# Mutating a minibinder against a Fis family regulator

The target is a Fis family transcriptional regulator from Nitrobacteraceae, or possibly one domain of it.

Target sequence: MDMFAPSSDPSEVVTMLIGATVHEVERELMLQTLARCDGNRTHAARVLGVSVRTMRNKIRQYSADGADVPAHG

Starting binder: SESREERILKRKVRSLVRRIKKGKAIESTFRVKALVLSAMFGKEAARRAVEELFKENGLEEYIPKFNAFLDQ

A model of the two together, with the target as the first chain:
């Protein structure tokens, strides 16, 4: 099942995430959104409804933890 | 002779390997990664890539943990 092409039933998508920590779900959403925005942190922050500063801080943390961070486009 | 899809999959698994080696992977990490990799590449491709790359990196003990979530 493709997390970025959810079914017509939103509760089915959320059910798949039950049991995961908020942090882990957030991490995946932020990195996937950044990839969809071609590494553009300002655009991804706008899509996610967070500040650019928040986006930058989270990406720094994820990169330090081993994430493959999408490069600027 | 790797396909583009296989290269992307292996890059994502290598990122998981790095996270495990840094001691930053928890149970939820495996749960979410199993879901994402299965959804993006299919269960069998994800299983094969994880088994290959975890073995190559001395992480064999983590293969059952990943597979348990993959098979949920």

Every structure and binding outcome here is computed rather than measured.

1. Could p.Arg11Tyr, p.Lys24Glu, p.Ile26Pro and p.Ser28Thr cost the binder some of its grip? Prediction: Yes, the grip loosens greatly. The variant cannot be placed reliably, so its contacts are unknown. Losing Arg11's salt bridge to target Asp68 and putting an acid beside target Asp65 may both hurt. The starting design remains the parent, the best so far and the basis for the next round.

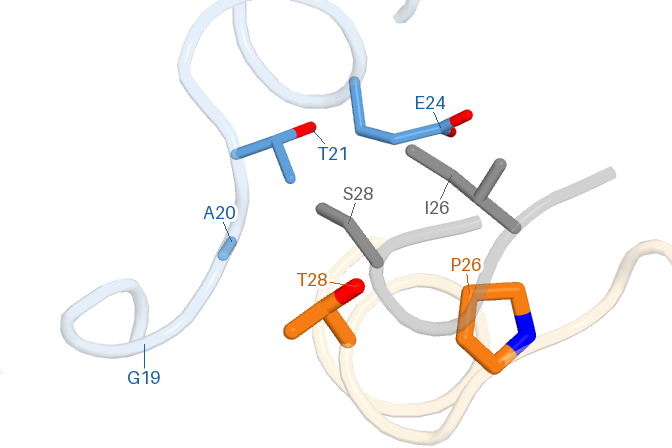
Mutations p.Ser28Thr and p.Ile26Pro near target Thr21 and Glu24, with old side chains gray, new ones orange and target residues blue. Each close-up shows one of several predicted models, with close polar atoms joined by dashes; the description keeps to bonds found in a majority of the models.

2. How would p.Ser15Lys, p.Arg19Lys, p.Lys24Met and p.Leu35Phe affect complex formation? Prediction: It is strongly disfavoured. No dependable binding arrangement emerges. In the parent, Ser15 hydrogen-bonds to the backbone of target Gly66 and Asp68, where a long lysine may not fit, though any of the four could contribute.

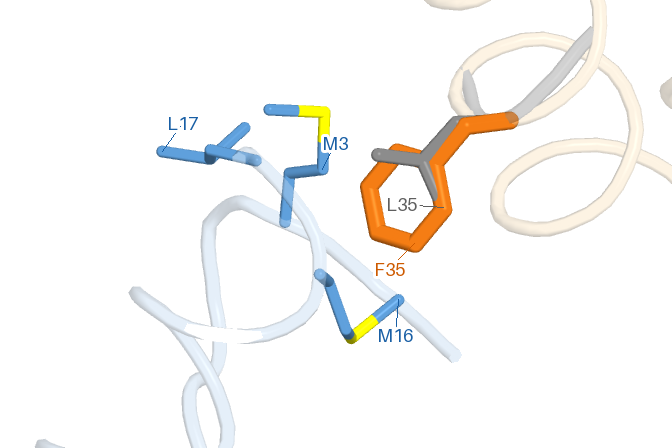
Mutation p.Leu35Phe, overlaid on the parent's pose, with target Met3, Met16 and Leu17.

3. Is the version with p.Arg18Tyr, p.Ile26Arg and p.Ala39Leu a better binder than the parent? Prediction: No, it's a poorer binder. Its placement is uncertain. Binder Arg18 donates a hydrogen bond to the backbone of target Gly66, which a rigid tyrosine may struggle to reproduce.

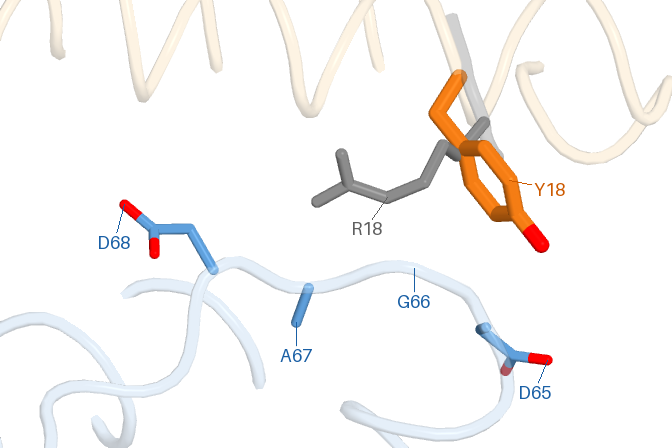
Mutation p.Arg18Tyr beside target Asp65 through Asp68.

4. Does the variant with p.Ser15Ala, p.Leu35Val and p.Met40Gln bind less well than the parent? Prediction: No, it binds better. Where Leu35 meets target Met3, Val35 rests against target Met16 and Leu17, perhaps a better hydrophobic fit. Ala15 trades serine's hydrogen bonds for packing against target Asp68, while Gln40, like methionine, only grazes target Gln32. All three mutations carry forward.

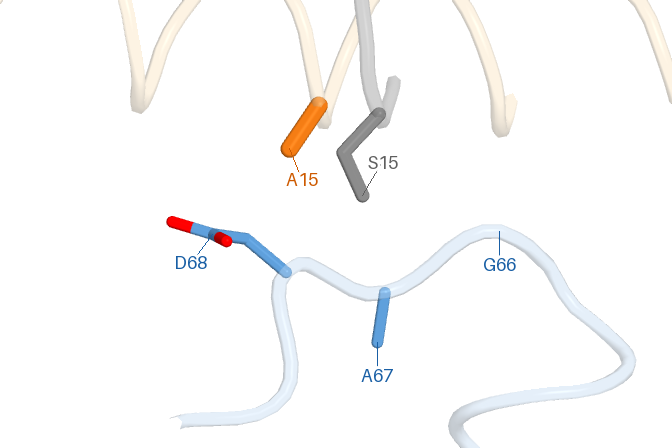
Mutation p.Ser15Ala beside target Gly66, Ala67 and Asp68.

5. Can I order p.Arg4Pro, p.Lys12Arg, p.Lys65Leu and p.Ala68Lys without worrying about losing binding? Prediction: Yes, binding should improve. Lys12 has no steady partner, but the longer Arg12 forms a salt bridge with target Glu28. That may explain the gain, since the other three positions make no lasting target contact. This becomes the parent.

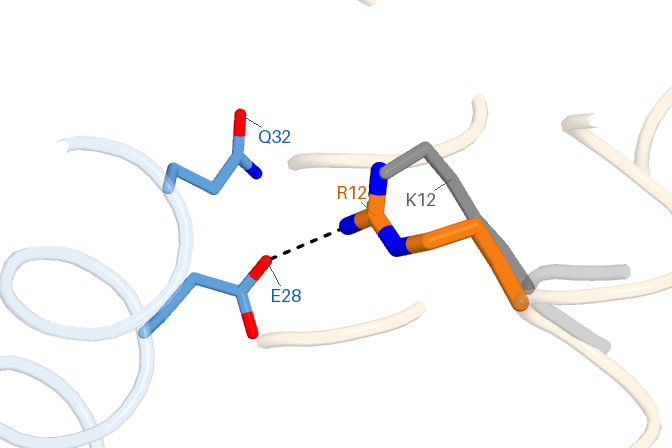
Mutation p.Lys12Arg with target Glu28 and Gln32.

6. Would p.Glu5Gln, p.Ala15Leu and p.Arg19Ala make a stronger or weaker binder? Prediction: Much weaker. The complex is too uncertain to inspect. Alanine cannot replace Arg19's salt bridge to target Glu24, and leucine may be too bulky where Ala15 meets target Asp68.

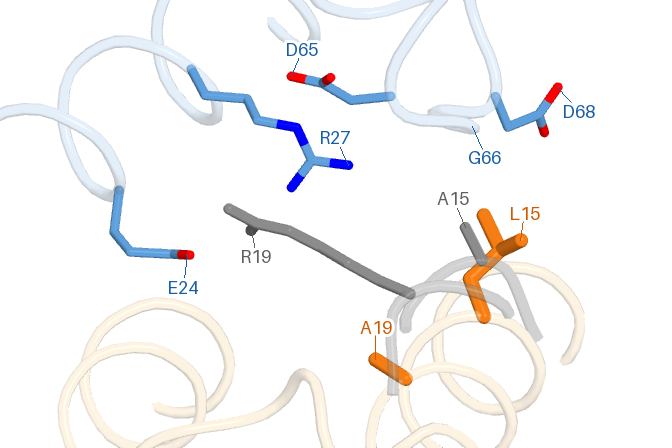
Mutations p.Arg19Ala and p.Ala15Leu with target Glu24, Arg27 and Asp68.

7. Could p.Arg11Ala, p.Val32Ile and p.Gln40Ala loosen the binder's grip? Prediction: Yes, sharply. Ala11 loses the salt bridge to target Asp68, and Ala40 loses the hydrogen bond that this parent's Gln40 makes to target Gln32. Ile32 keeps target Glu28 but exchanges Glu24 for Ala20. Binder Arg12 also loses its salt bridge, and Thr29 and Val35 shed some packing, suggesting a wider shift.

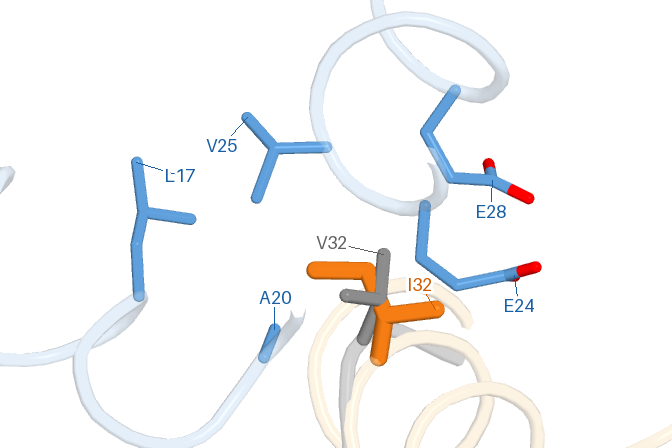
Mutation p.Val32Ile among target Ala20, Glu24 and Glu28.

8. What do p.Arg19Glu, p.Lys22Tyr, p.Gln40Leu and p.Gln72Ser do to complex formation? Prediction: It is heavily disfavoured. Glu19 pairs with target Arg27, relieving a meeting of positive charges, but gives up the salt bridge to target Glu24. Tyr22 keeps lysine's contacts, Leu40 cannot hydrogen-bond to target Gln32, and binder Arg12 swaps its salt bridge for a hydrogen bond. The new pairings apparently cannot cover the losses.

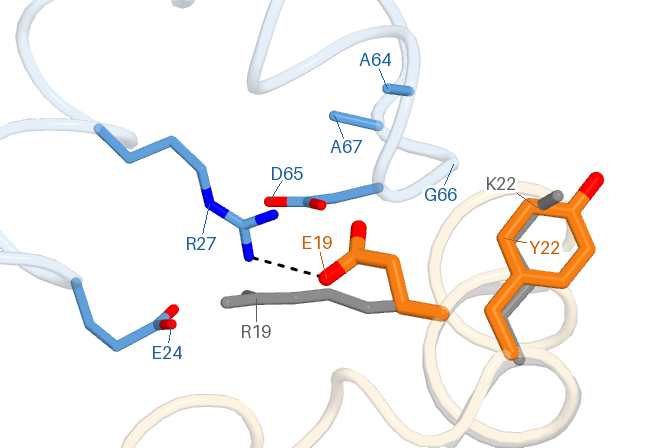
Mutations p.Arg19Glu and p.Lys22Tyr with target Glu24, Arg27, Asp65 and Gly66.

9. Do p.Arg18Lys, p.Ser28Ile, p.Val32Ile and p.Gln40Ala give a better binder than the parent? Prediction: No, a far poorer one. There is no trustworthy model of its contacts. Isoleucine lacks the hydroxyl of Ser28, which bonds to the backbone of target Thr21, and enlarging binder positions 28 and 32 together may crowd target Glu24.

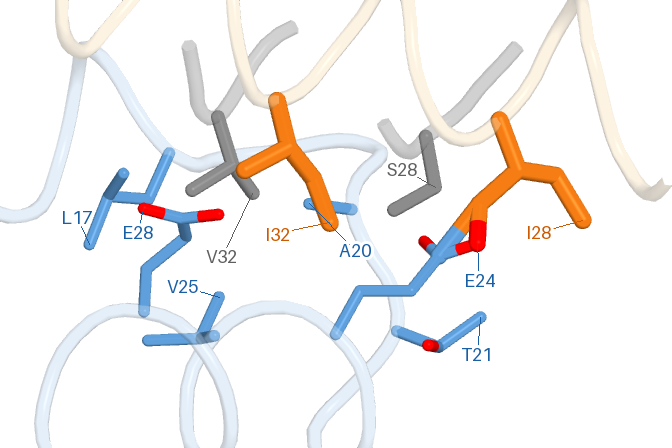
Mutations p.Val32Ile and p.Ser28Ile with target Thr21, Glu24 and Glu28.

10. Does the variant with p.Ile26Thr, p.Ser38Gly and p.Ala39Leu bind less well? Prediction: No, it binds better. On the binder's second helix, Leu39 reaches target Val13, where the parent's alanine has no steady partner. This hydrophobic contact plausibly helps, as Thr26 and Gly38 make no lasting contact. Binder Lys33 gains packing against target Glu28, while Arg12 loses its salt bridge there. All three mutations are kept.

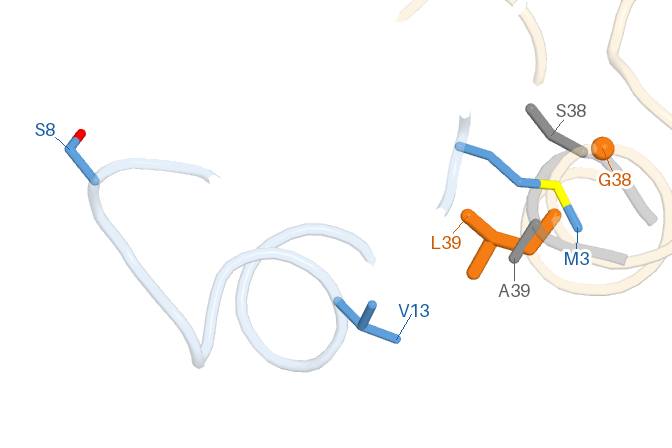
Mutations p.Ala39Leu and p.Ser38Gly with target Met3, Ser8 and Val13.

11. Can I order p.Leu39Ala, p.Gln40Met, p.Ala49Val and p.Lys68Ala without risking binding? Prediction: No, binding likely drops. Ala39 no longer reaches target Val13, and Met40 merely brushes target Gln32 instead of hydrogen-bonding to it. These seem the likelier causes, because binder positions 49 and 68 have no steady target partners.

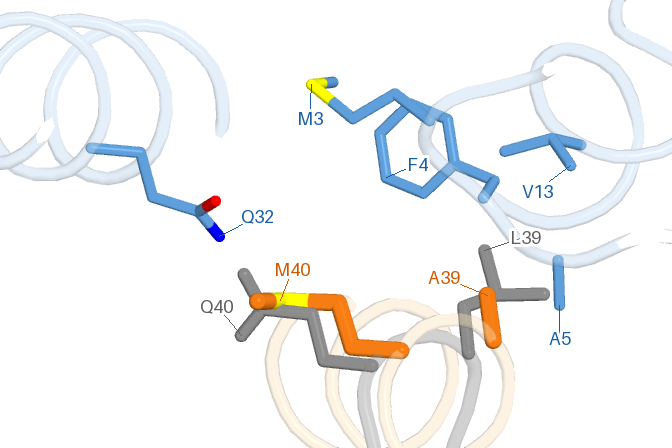
Mutations p.Leu39Ala and p.Gln40Met with target Phe4, Val13 and Gln32.

12. With p.Glu5Ala, p.Glu60Gly and p.Glu61Lys, is the binder stronger or weaker? Prediction: Neither; it is comparable to before. These positions, on its first and fourth helices, make no steady target contact before or after, which may be why the charge change matters little. The parent stays.

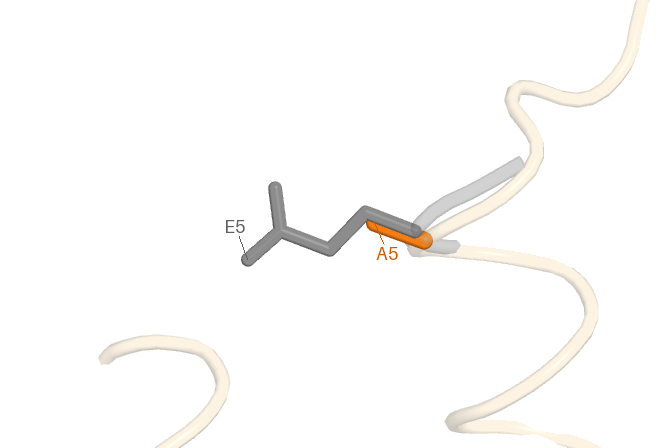
Mutation p.Glu5Ala, with no target residue close enough to draw.

13. Could p.Arg19Leu, p.Lys22Glu, p.Ser28Thr and p.Val32Ile cost the binder some grip? Prediction: Yes, a great deal. The variant finds no convincing position on the target. Leu19 cannot form a salt bridge with target Glu24, and Glu22 puts negative charge where lysine lies against target Asp65, so poorer charge matching is a reasonable suspect.

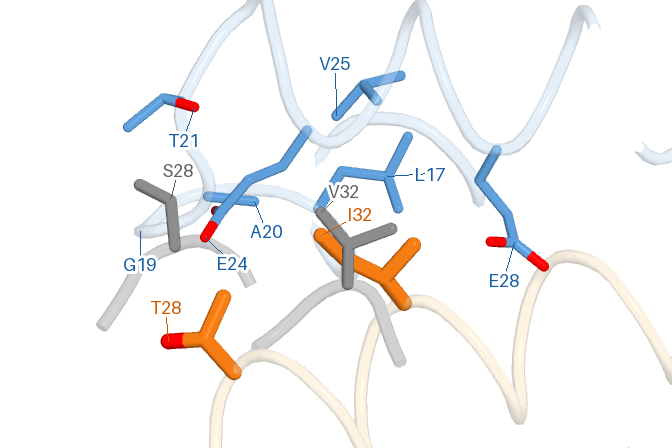
Mutations p.Val32Ile and p.Ser28Thr with target Ala20, Thr21, Glu24 and Glu28.

14. How does complex formation respond to p.Arg12Lys, p.Thr29Gly and p.Leu39Asp? Prediction: It is strongly disfavoured. With no reliable new structure, the parent supplies the clues. Glycine removes the Thr29 side chain that hydrogen-bonds to target Glu24 and may loosen the helix, while aspartate is a poor partner for hydrophobic target Val13.

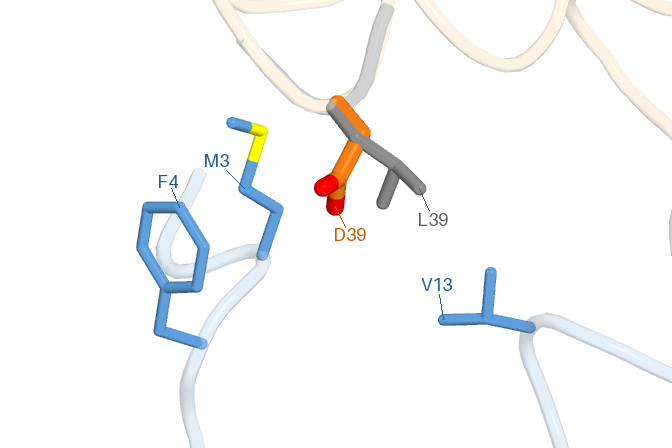
Mutation p.Leu39Asp, overlaid on the parent's pose, with target Met3, Phe4 and Val13.

15. Is the version with p.Val32Thr, p.Lys33Asp and p.Gln72Ile the better binder? Prediction: No, it's far poorer. Its contacts are unresolved. In the parent, Lys33 forms a salt bridge with target Glu28, which aspartate would probably repel. Thr32 also adds polarity where valine sits against target Glu24 and Glu28.

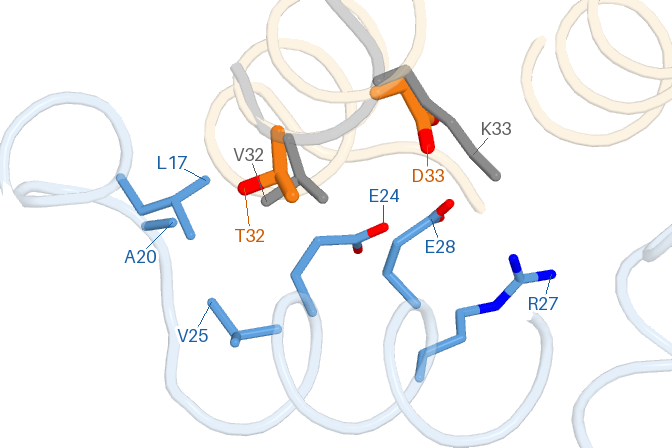
Mutations p.Val32Thr and p.Lys33Asp, overlaid on the parent's pose, with target Glu24, Arg27 and Glu28.

16. Does the variant with p.Gly38Ser, p.Leu39Ala, p.Gln40Met and p.Ala49Val bind less well than the parent? Prediction: Yes, less well. As in round 11, the packing against target Val13 and the hydrogen bond to target Gln32 disappear together, so their effects cannot be separated. Binder Lys33 again loses its packing against target Glu28.

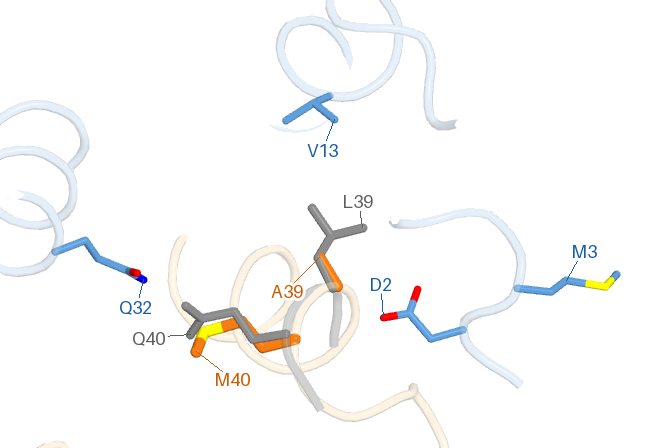
Mutations p.Leu39Ala and p.Gln40Met with target Asp2, Val13 and Gln32.

17. Can I order p.Leu39Tyr, p.Gln40Met and p.Lys43Arg and expect to keep binding? Prediction: No, binding likely drops. Tyr39 keeps target Val13 and adds Pro6, but Met40 forfeits the hydrogen bond to target Gln32, and Arg43 only skims target Met16. Binder Ala15 and Lys33 also lose packing, so the ring's extra contact apparently does not compensate.

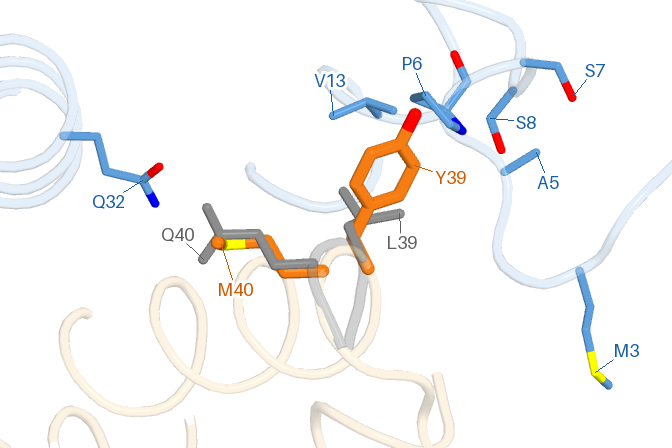
Mutations p.Leu39Tyr and p.Gln40Met with target Pro6, Val13 and Gln32.

18. Would p.Lys22His, p.Ser28Thr, p.Thr29Phe and p.Arg31His leave the binder stronger or weaker? Prediction: Much weaker. No clear binding geometry emerges. The parent's Arg31 lies along target Leu17 through Ala20 and hydrogen-bonds to the backbone of Ile18, a reach histidine probably lacks. Phe29 also cannot reproduce threonine's hydrogen bond to target Glu24.

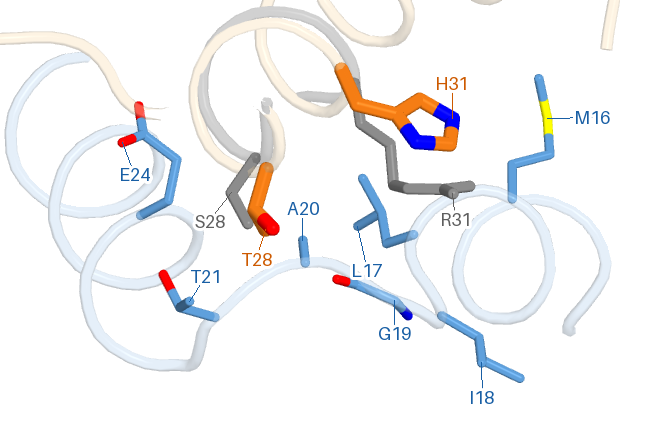
Mutations p.Arg31His and p.Ser28Thr, overlaid on the parent's pose, with target Met16 through Thr21.

19. Could p.Arg11Phe, p.Thr29Phe and p.Gln40Val weaken the binder's grip? Prediction: Yes, it loosens greatly. The new contacts cannot be assigned, but hydrophobic side chains replace the polar partners of target Asp68, Glu24 and Gln32, probably sacrificing both charge pairing and hydrogen bonding.

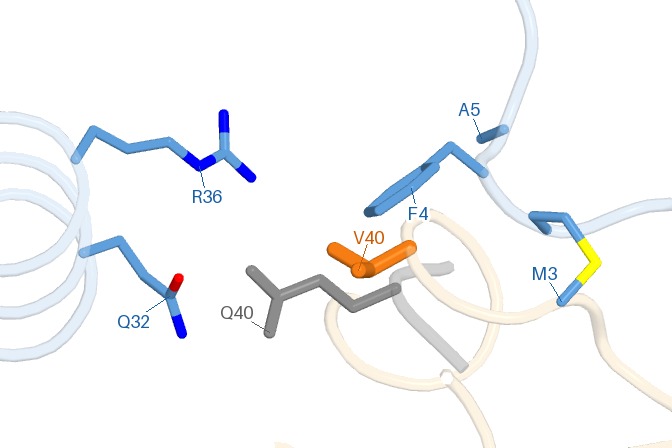
Mutation p.Gln40Val with target Met3, Gln32 and Arg36.

The best design comes from round 10, includes the mutations of rounds 4 and 5, and is predicted to bind far better than the start, with a confidently modelled interface.

Final binder: SESPEERILKRRVRALVRRIKKGKATESTFRVKAVVLGLQFGKEAARRAVEELFKENGLEEYIPLFNKFLDQ

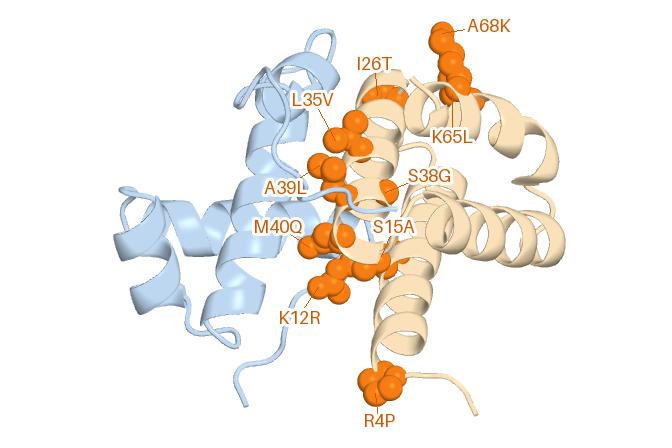
The final complex, with the target pale blue, the binder pale orange and side chains that differ from the start as orange spheres.

What does this target want? Mutations always come in groups here, so preferences at single positions are inferences. On the binder's first helix and the following loop, the predictions favour basic side chains: Arg11 for target Asp68, Arg19 for target Glu24, Arg18 for the backbone of target Gly66, and Lys22 and Lys24 beside target Asp65. Binder position 15 seems best kept small.

On the second helix, they favour compact Ser28, Thr29 and Val32 around target Glu24, a long Arg31 along the target loop at Ile18, and Lys33 opposite target Glu28. Hydrophobic Val35 suits target Met16 and Leu17, Leu39 suits target Val13, and Gln40 offers target Gln32 a hydrogen bond.

The predictions argue against acids facing target Asp65, Glu28 or Val13, extra bulk at binder positions 15, 28, 29 and 32, and trading the final interface's salt bridges and hydrogen bonds for greasy side chains.